The target is the cobalamin synthesis protein/P47K protein from Pseudomonas, possibly a single domain of it: MGWRWHPSQQFDLQRVLHWLEGMAWRRAKVVIHSEGGWYSGNVLEGAPLAWQISEWRQDSRLELIFSAPHDVDTLQAQMAGCLA

The starting antibody Fv, with each chain numbered sequentially: VH: EVQLVQSGAEVKKPGASVKVSCKASGYTSPYAAFHWVRQAPGQGLEWMGRIQHDPSLTNYAQKFQGRVTMTRDTSISTAYMELSRLRSDDTAVYYCARYSPHYWGQGTLVTVSS VL: QSVLTQPPSVSEAPRQRVTISCSGSSSFDEGTLLHWYQQLPGKAPKLLIYYNNHRPAGVSDRFSGSKSGTSASLAISGLQSEDEADYYCAAVDTSLQAWVFGGGTKLTVL

A model of the two together, with the target as the first chain:
């Protein structure tokens, strides 16, 4: 599953981190624009969320891979709840 | 808020094992990891490992491999850290923590003395 | 070997500004994100700064973080006696999939 946000939209980075750490995804590939900067990560399940400073500027994007079906509308609403 | 409440202080003899519990309450996810971090008296923080929602995703610091076992019971939102073959230099405060880690328990003093 | 190096202690007068440095061994690079924890005497650690320069809710803006290359700094302005604590930098070693803490810095407010 994947989502994109316009680069003018900023996320609350702490909420994004808590949201992602509270889910059972197999892989999380992210680029997040926050008030303090742009961050990226490509994290497999079982690894810590070790993000890096990103030079990407086109959009914020998340790609989540799950082992079981998830409700896309619920996930999108939860992500929108992380906007600053 | 997420709250983490740990089991009480313990006194152990060398060679024994200790099992510390950490109960999560408040707004928390069953999928979030539990970290264990210890601190010997007058010393710094030392990461011991973390357990994910799936126990097969547990990761131990190399120093503790073979002596530490981390488990959890999601039905009561509780994580456990067991350290075996205790030595006097295992005397420390043992903290649990959740998320990256962001939320910390109050700590559990484990004293190992003959 | 993944190591984060901090000075063992720093001191400064009330209402002044102090910085605490943290430098990483070669396994950490300019892309590595640093975090800072405050530990008041007898208390559990508290997350102070994450991702180099972000403050969690409830952390005073007297605390700020920065990073240049592999070197990071925590700055505390307007020093108060309640800032006397141990301060730890932290990062993830991605090759070991392990958290690494610095040795800690004791701050004294004279």
């Amino acid at each position: 599953m994947g989502w994109r946000w316009h680069p003018s939209q900023q996320f609350d980075l702490q909420r994004v981190l808590h949201w992602l750490e509270g889910m059972a995804w197999r892989r999380a590939k992210v680029v997040i624009h926050s008030e303090g900067g742009w961050y990226s990560g490509n994290v497999l399940e079982g690894a810590p969320l070790a993000w890096q400073i990103s030079e990407w500027r086109q959009d914020s994007r998340l790609e989540l891979i799950f082992s079981a079906p998830h409700d896309v509308d619920t996930l999108q609403a939860q992500m929108a709840g992380c906007l600053a | 808020e997420v709250q983490l409440v740990q089991s009480g202080a313990e006194v152990k003899k060398p060679g024994a094992s200790v099992k510390v519990s950490c109960k999560a309450s408040g707004y928390t996810s069953p999928y979030a990891a539990f970290h264990w971090v210890r601190q010997a008296p007058g010393q710094g923080l030392e990461w011991m490992g973390r357990i994910q929602h799936d126990p097969s995703l547990t990761n131990y610091a190399q120093k503790f491999q073979g002596r530490v076992t981390m488990t959890r019971d999601t039905s009561i939102s509780t994580a456990y850290m067991e350290l075996s073959r205790l030595r006097s230099d295992d005397t420390a405060v043992y903290y649990c923590a959740r998320y990256s880690p962001h939320y910390w328990g109050q700590g559990t003093l484990v004293t190992v003395s003959s | 070997q993944s190591v984060l190096t901090q000075p063992p202690s720093v001191s400064e007068a009330p209402r002044q500004r102090v910085t605490i440095s943290c430098s990483g061994s070669s396994s950490f690079d300019e892309g590595t994100l640093l975090h800072w924890y405050q530990q008041l005497p007898g208390k559990a650690p508290k997350l102070l700064i994450y991702y180099n320069n972000h403050r969690p809710a409830g952390v005073s803006d007297r605390f700020s973080g920065s990073k240049s290359g592999t070197s990071a700094s925590l700055a505390i302005s307007g020093l108060q006696s309640e800032d006397e604590a141990d301060y730890y930098c932290a990062a993830v070693d991605t090759s070991l999939q392990a958290w690494v803490f610095g040795g800690g810095t004791k701050l004294t407010v004279l």

All structures and effects below are model predictions, and none has been tested experimentally.

The first trial is light P56->V in CDR-L2, which is predicted to leave binding about as it is. Proline and valine both only graze target Q14, so there is little contact to gain or lose. The starting sequence remains the working design.

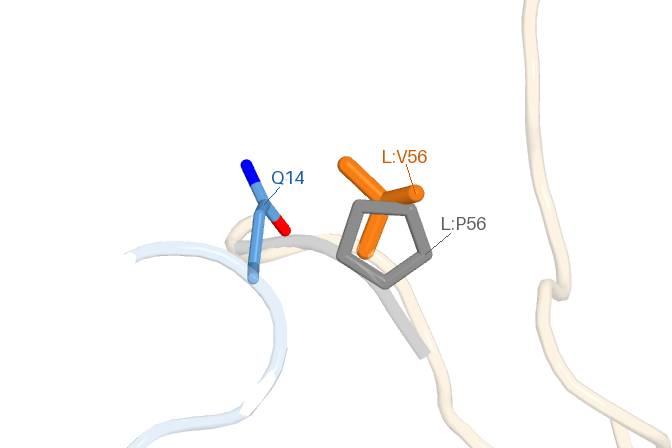
Light P56->V beside target Q14, with the old side chain gray, the new one orange and target residues blue. These views use one predicted model apiece and draw its polar contacts as dashes; the text follows the consensus of the predictions, so the two can differ.

For light G31->K in CDR-L1, the predicted outcome is better engagement of the target. Glycine only brushes target W51, Q52 and I53, whereas lysine rests against Q52 and its backbone hydrogen-bonds to that of I53. Replacing a flexible glycine may steady the loop for this main-chain pairing. The mutation enters the working design.

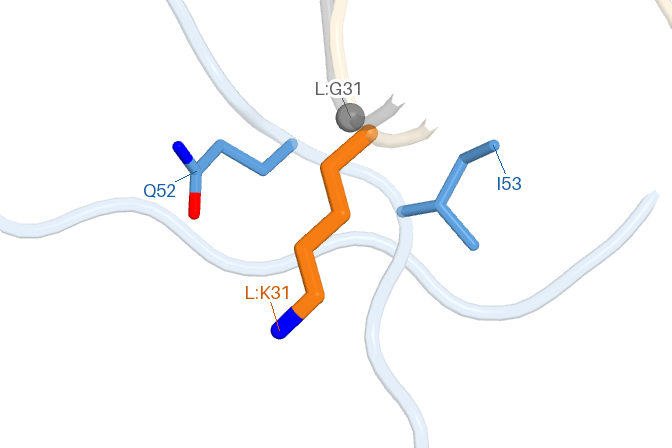
Light G31->K with target Q52 and I53.

In the heavy Y99->F/light H54->L/light V92->L variant, the modelled interaction is greatly weakened. Before the change, heavy Y99 lies against target H18 and E21, light H54 contacts L13, G36 and Y39 and hydrogen-bonds to S34 and Y39, and light V92 sits on P48 and A50. The variant cannot be placed reliably on the target. Lost polar groups or crowding could be responsible, but no single mutation can be blamed, and all are dropped.

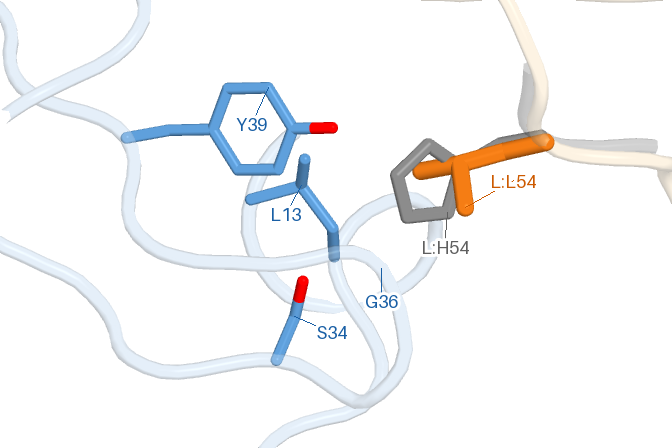
Light H54->L with target L13, S34, G36 and Y39.

Against the working design, light E30->T is predicted to give an essentially unchanged binder. Either side chain at this CDR-L1 position barely reaches target I53, so the negative charge seems to matter little. Glutamate stays.

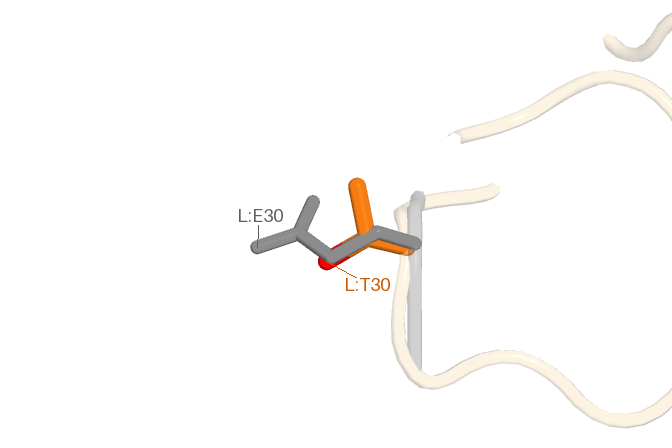
Light E30->T, with no target residue close enough to be drawn.

The prediction for heavy Q52->Y in CDR-H2 is severely impaired binding. Glutamine lightly touches target G46 and A47, while tyrosine just reaches P48, and light Q97 loses its contact with A47. Such small contact changes hardly explain the size of the loss, though the ring may be too bulky beside this target loop. Glutamine is retained.

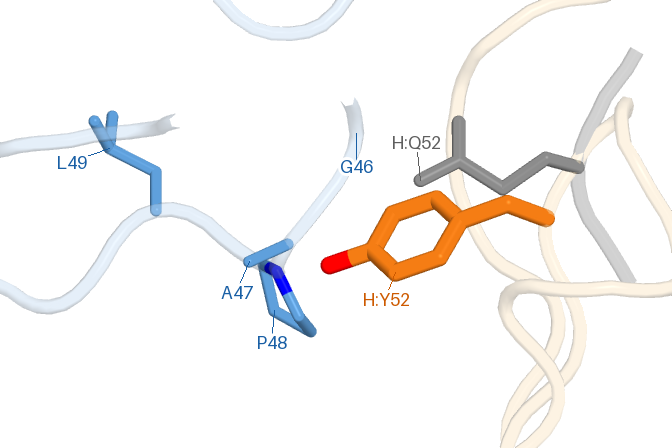
Heavy Q52->Y with target G46, A47, P48 and L49.

What light N52->D/light T94->D/light Q97->D is expected to do to binding is weaken it sharply. Beforehand, light N52 skims target I53, light T94 skims A50, and light Q97 lies against A47 and P48. Afterwards, no trustworthy binding arrangement emerges. Carboxylates are costly to strip of water and find no compensating charge on these nonpolar residues, which is a plausible cause, although the mutations are not separated. None is kept.

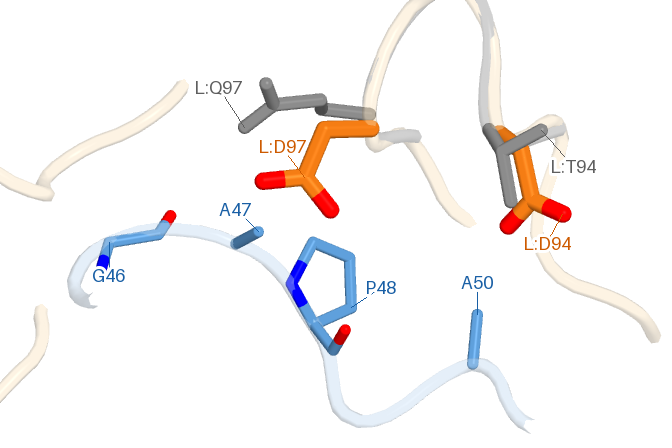
Light Q97->D/light T94->D laid onto the earlier design's pose, with target G46, A47, P48 and A50.

With light K31->Y, the computed outcome is no real change in engagement. Tyrosine keeps the Q52 contact and the backbone bond to target I53, adds side-chain contact with I53 and E55, and hydrogen-bonds to E55. Since these extras bring no gain, the advantage over glycine probably lies in what lysine and tyrosine share, rather than in lysine's charge. The working design keeps lysine.

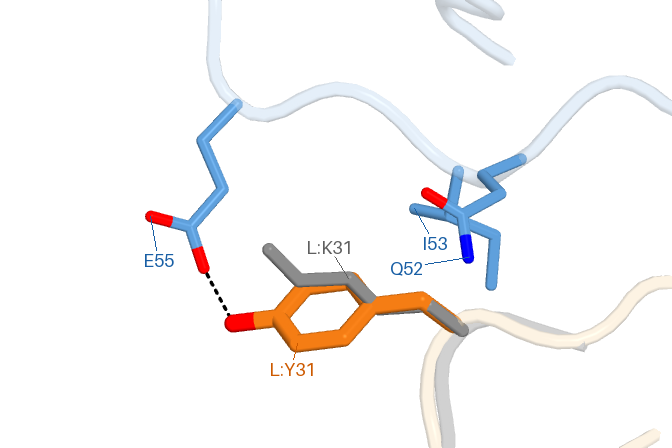
Light K31->Y with target Q52, I53 and E55.

In the light N53->I variant, the predicted interaction is strengthened. Asparagine at this CDR-L2 position hovers near target G36 and Y39, whereas isoleucine settles onto G36. Glycine leaves the backbone exposed, and a branched hydrophobic side chain may cover that surface better than a small amide. Isoleucine is carried forward.

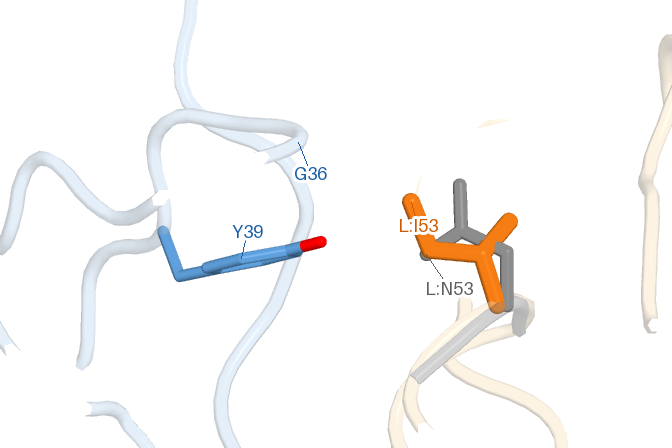
Light N53->I with target G36 and Y39.

Compared with the working design, light L33->P in CDR-L1 is predicted to make a better binder. Leucine contacts target Y39, W51, Q52 and I53, and proline keeps only W51 and Q52. However, light Y51 gains a hydrogen bond from its backbone to target Y39, plus bonds to the backbones of target L49 and W51. The compact ring apparently lets this nearby tyrosine seat better, and proline is adopted.

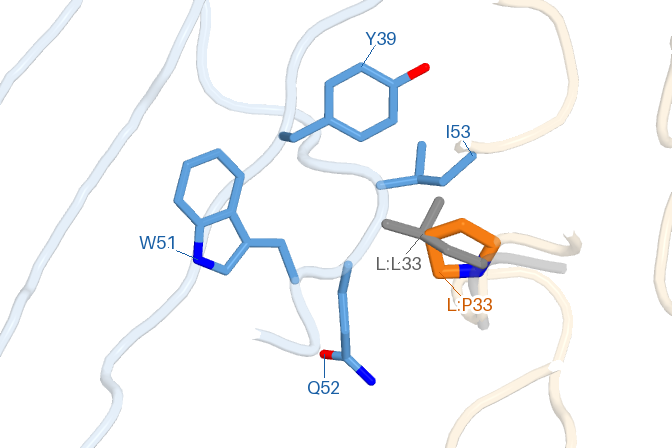
Light L33->P with target Y39, W51, Q52 and I53.

For heavy Y99->S in CDR-H3, the model gives heavily impaired binding. Tyrosine lies against H18 and E21 on a target helix, which serine scarcely reaches, and light H54 also loses its packing against target Y39. Serine still has a hydroxyl, so the missing piece is probably the ring's bulk and reach. Tyrosine stays.

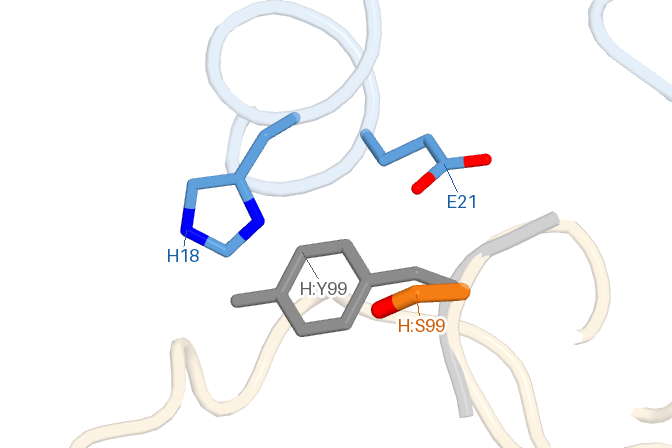
Heavy Y99->S with target H18 and E21.

Light N52->S is expected to leave binding much as it is. Asparagine has only a glancing contact with target I53, and serine has no consistent contact at all, suggesting that this side chain contributes little. The mutation is not taken up.

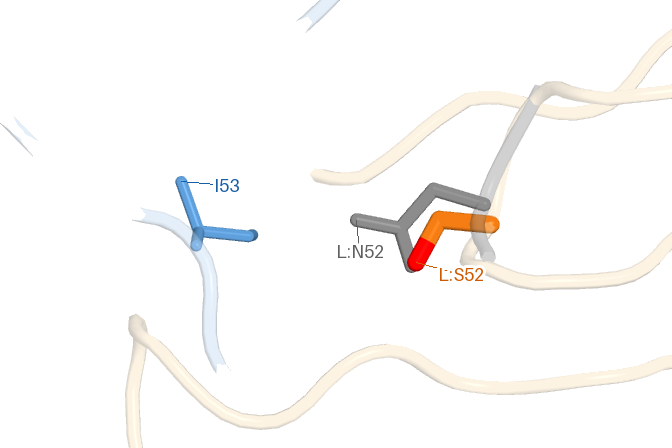
Light N52->S near target I53.

The predicted outcome of light Y51->W in CDR-L2 is a large loss of engagement. Tryptophan touches the same target residues, L13, L17, Y39 and W51, but the hydrogen bonds to Y39 and to the L49 and W51 backbones disappear. This site seems to need tyrosine's shape and hydroxyl as well as an aromatic surface, and the tyrosine is retained.

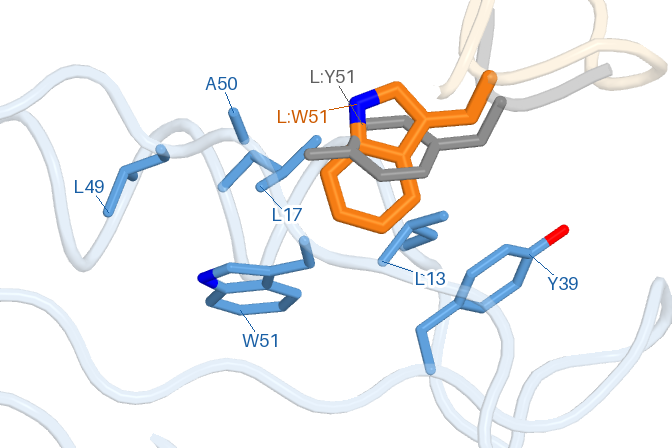
Light Y51->W with target L13, L17, Y39, L49, A50 and W51.

In the heavy L57->F/heavy H102->F/light Q97->I variant, the modelled interaction is strengthened. Heavy F57 in CDR-H2 covers target E45 and G46, as leucine does. Heavy F102 in CDR-H3 gives up histidine's hydrogen bond to target H18 but lies against both Q14 and H18. Light I97 in CDR-L3 keeps P48 and lets go of A47.

Elsewhere, the heavy A33 backbone gains a hydrogen bond to target E21 and heavy Y103 gains one to H18. On the other side of the ledger, light Y51 loses its bond to target L49, and heavy D54 comes close to the like-charged E45. Extra hydrophobic coverage and a better fit along the helix may outweigh these costs, but the credit belongs to the set, which joins the working design whole.

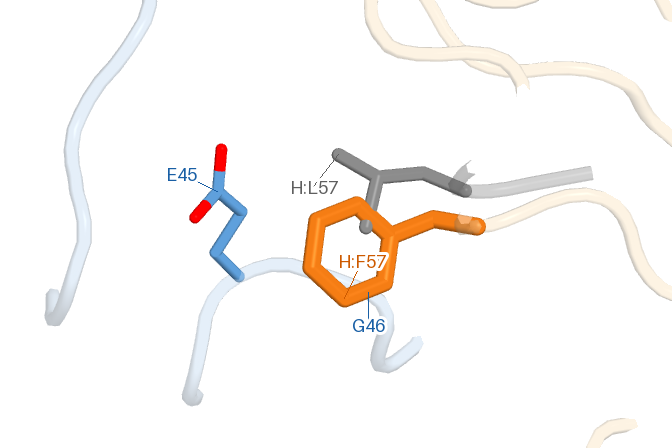
Heavy L57->F with target E45 and G46.

Relative to the working design, light P33->I is predicted to give a poorer binder. Isoleucine keeps target W51 and Q52 and regains Y39, but light Y51 loses its bond to the target W51 backbone, heavy A33 its bond to E21, and light W99 its contact with P48. Like leucine, it touches more of the target than proline yet fares worse, suggesting that this position matters through the fit of other residues. Proline stays.

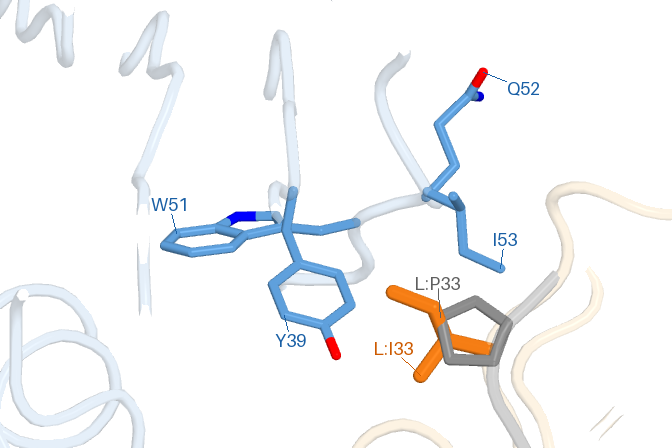
Light P33->I with target Y39, W51, Q52 and I53.

The prediction for light T94->L in CDR-L3 is essentially unaltered binding. Both residues remain at the fringe of target P48 and A50, so the added hydrophobic surface goes largely unused. Light K31 slips off target Q52 and light V92 off P48, without evident net cost. Threonine is kept.

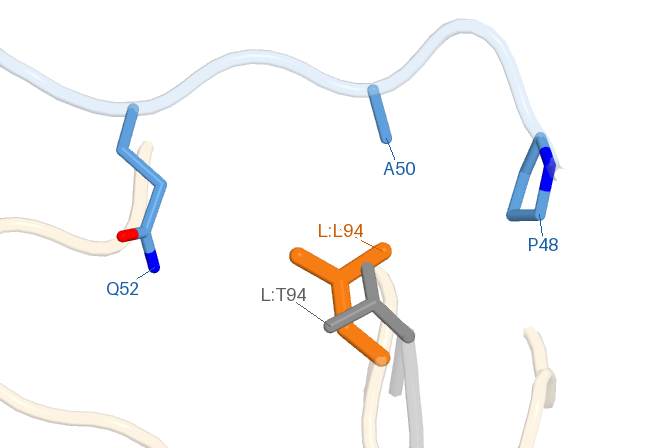
Light T94->L with target P48, A50 and Q52.

Light I97->T is expected to leave binding about where it is. Both beta-branched side chains rest on target P48, so this contact does not seem to need isoleucine's full bulk. The working design keeps isoleucine.

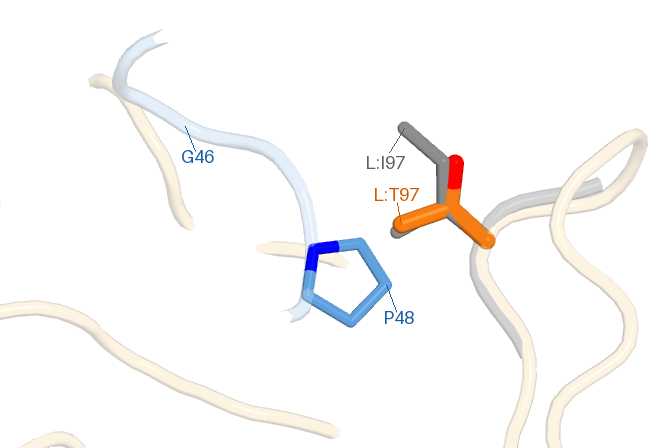
Light I97->T with target G46 and P48.

The best design overall carries heavy L57->F/heavy H102->F/light G31->K/light L33->P/light N53->I/light Q97->I. It is predicted to bind far better than the start, with a confidently modelled interface.

Its sequence is: VH: EVQLVQSGAEVKKPGASVKVSCKASGYTSPYAAFHWVRQAPGQGLEWMGRIQHDPSFTNYAQKFQGRVTMTRDTSISTAYMELSRLRSDDTAVYYCARYSPFYWGQGTLVTVSS VL: QSVLTQPPSVSEAPRQRVTISCSGSSSFDEKTPLHWYQQLPGKAPKLLIYYNIHRPAGVSDRFSGSKSGTSASLAISGLQSEDEADYYCAAVDTSLIAWVFGGGTKLTVL

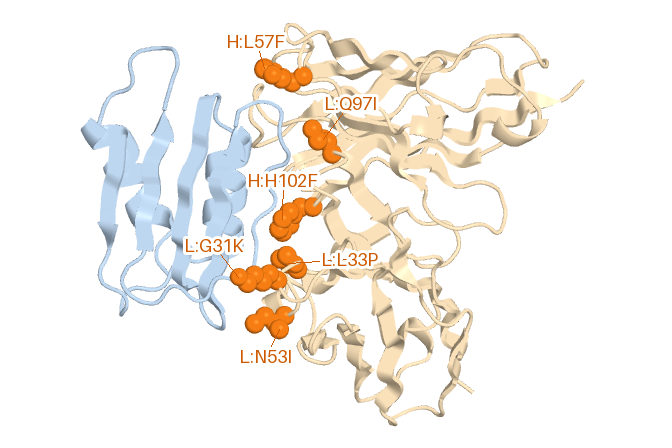
The final complex, with the target pale blue, the binder pale orange and side chains that differ from the start shown as orange spheres.

For this target, the predictions favor aromatic side chains along the helical face from L13 to G22, supplied by heavy Y99, F102 and Y103 and light Y50 and Y51. The clearest requirements are a large ring at heavy 99 and tyrosine at light 51, which both fits among target L13, L17, Y39 and W51 and forms hydrogen bonds there. Around these, they favor compact proline at light 33, a hydrophobic residue at light 53 over target G36, and a residue at light 31 that supports backbone pairing with target I53, as lysine and tyrosine both do.

Along the target's E45 to A50 loop, the favored design uses heavy R50 and Q52 for hydrogen bonds to the backbone, with nonpolar cover from heavy F57 and light V92, I97 and W99. Threonine serves about as well at light 97. The phenylalanines at heavy 57 and 102, and keeping light H54 and V92, are supported only by combined mutations. Light 30, 52, 56 and 94 each tolerate a substitution without benefit.

The predictions argue against tyrosine at heavy 52, tryptophan at light 51, serine at heavy 99, leucine or isoleucine at light 33, and the combined aspartates on the light chain. They also argue against judging a mutation by its own contacts alone, since its effect on nearby hydrogen bonds can matter more.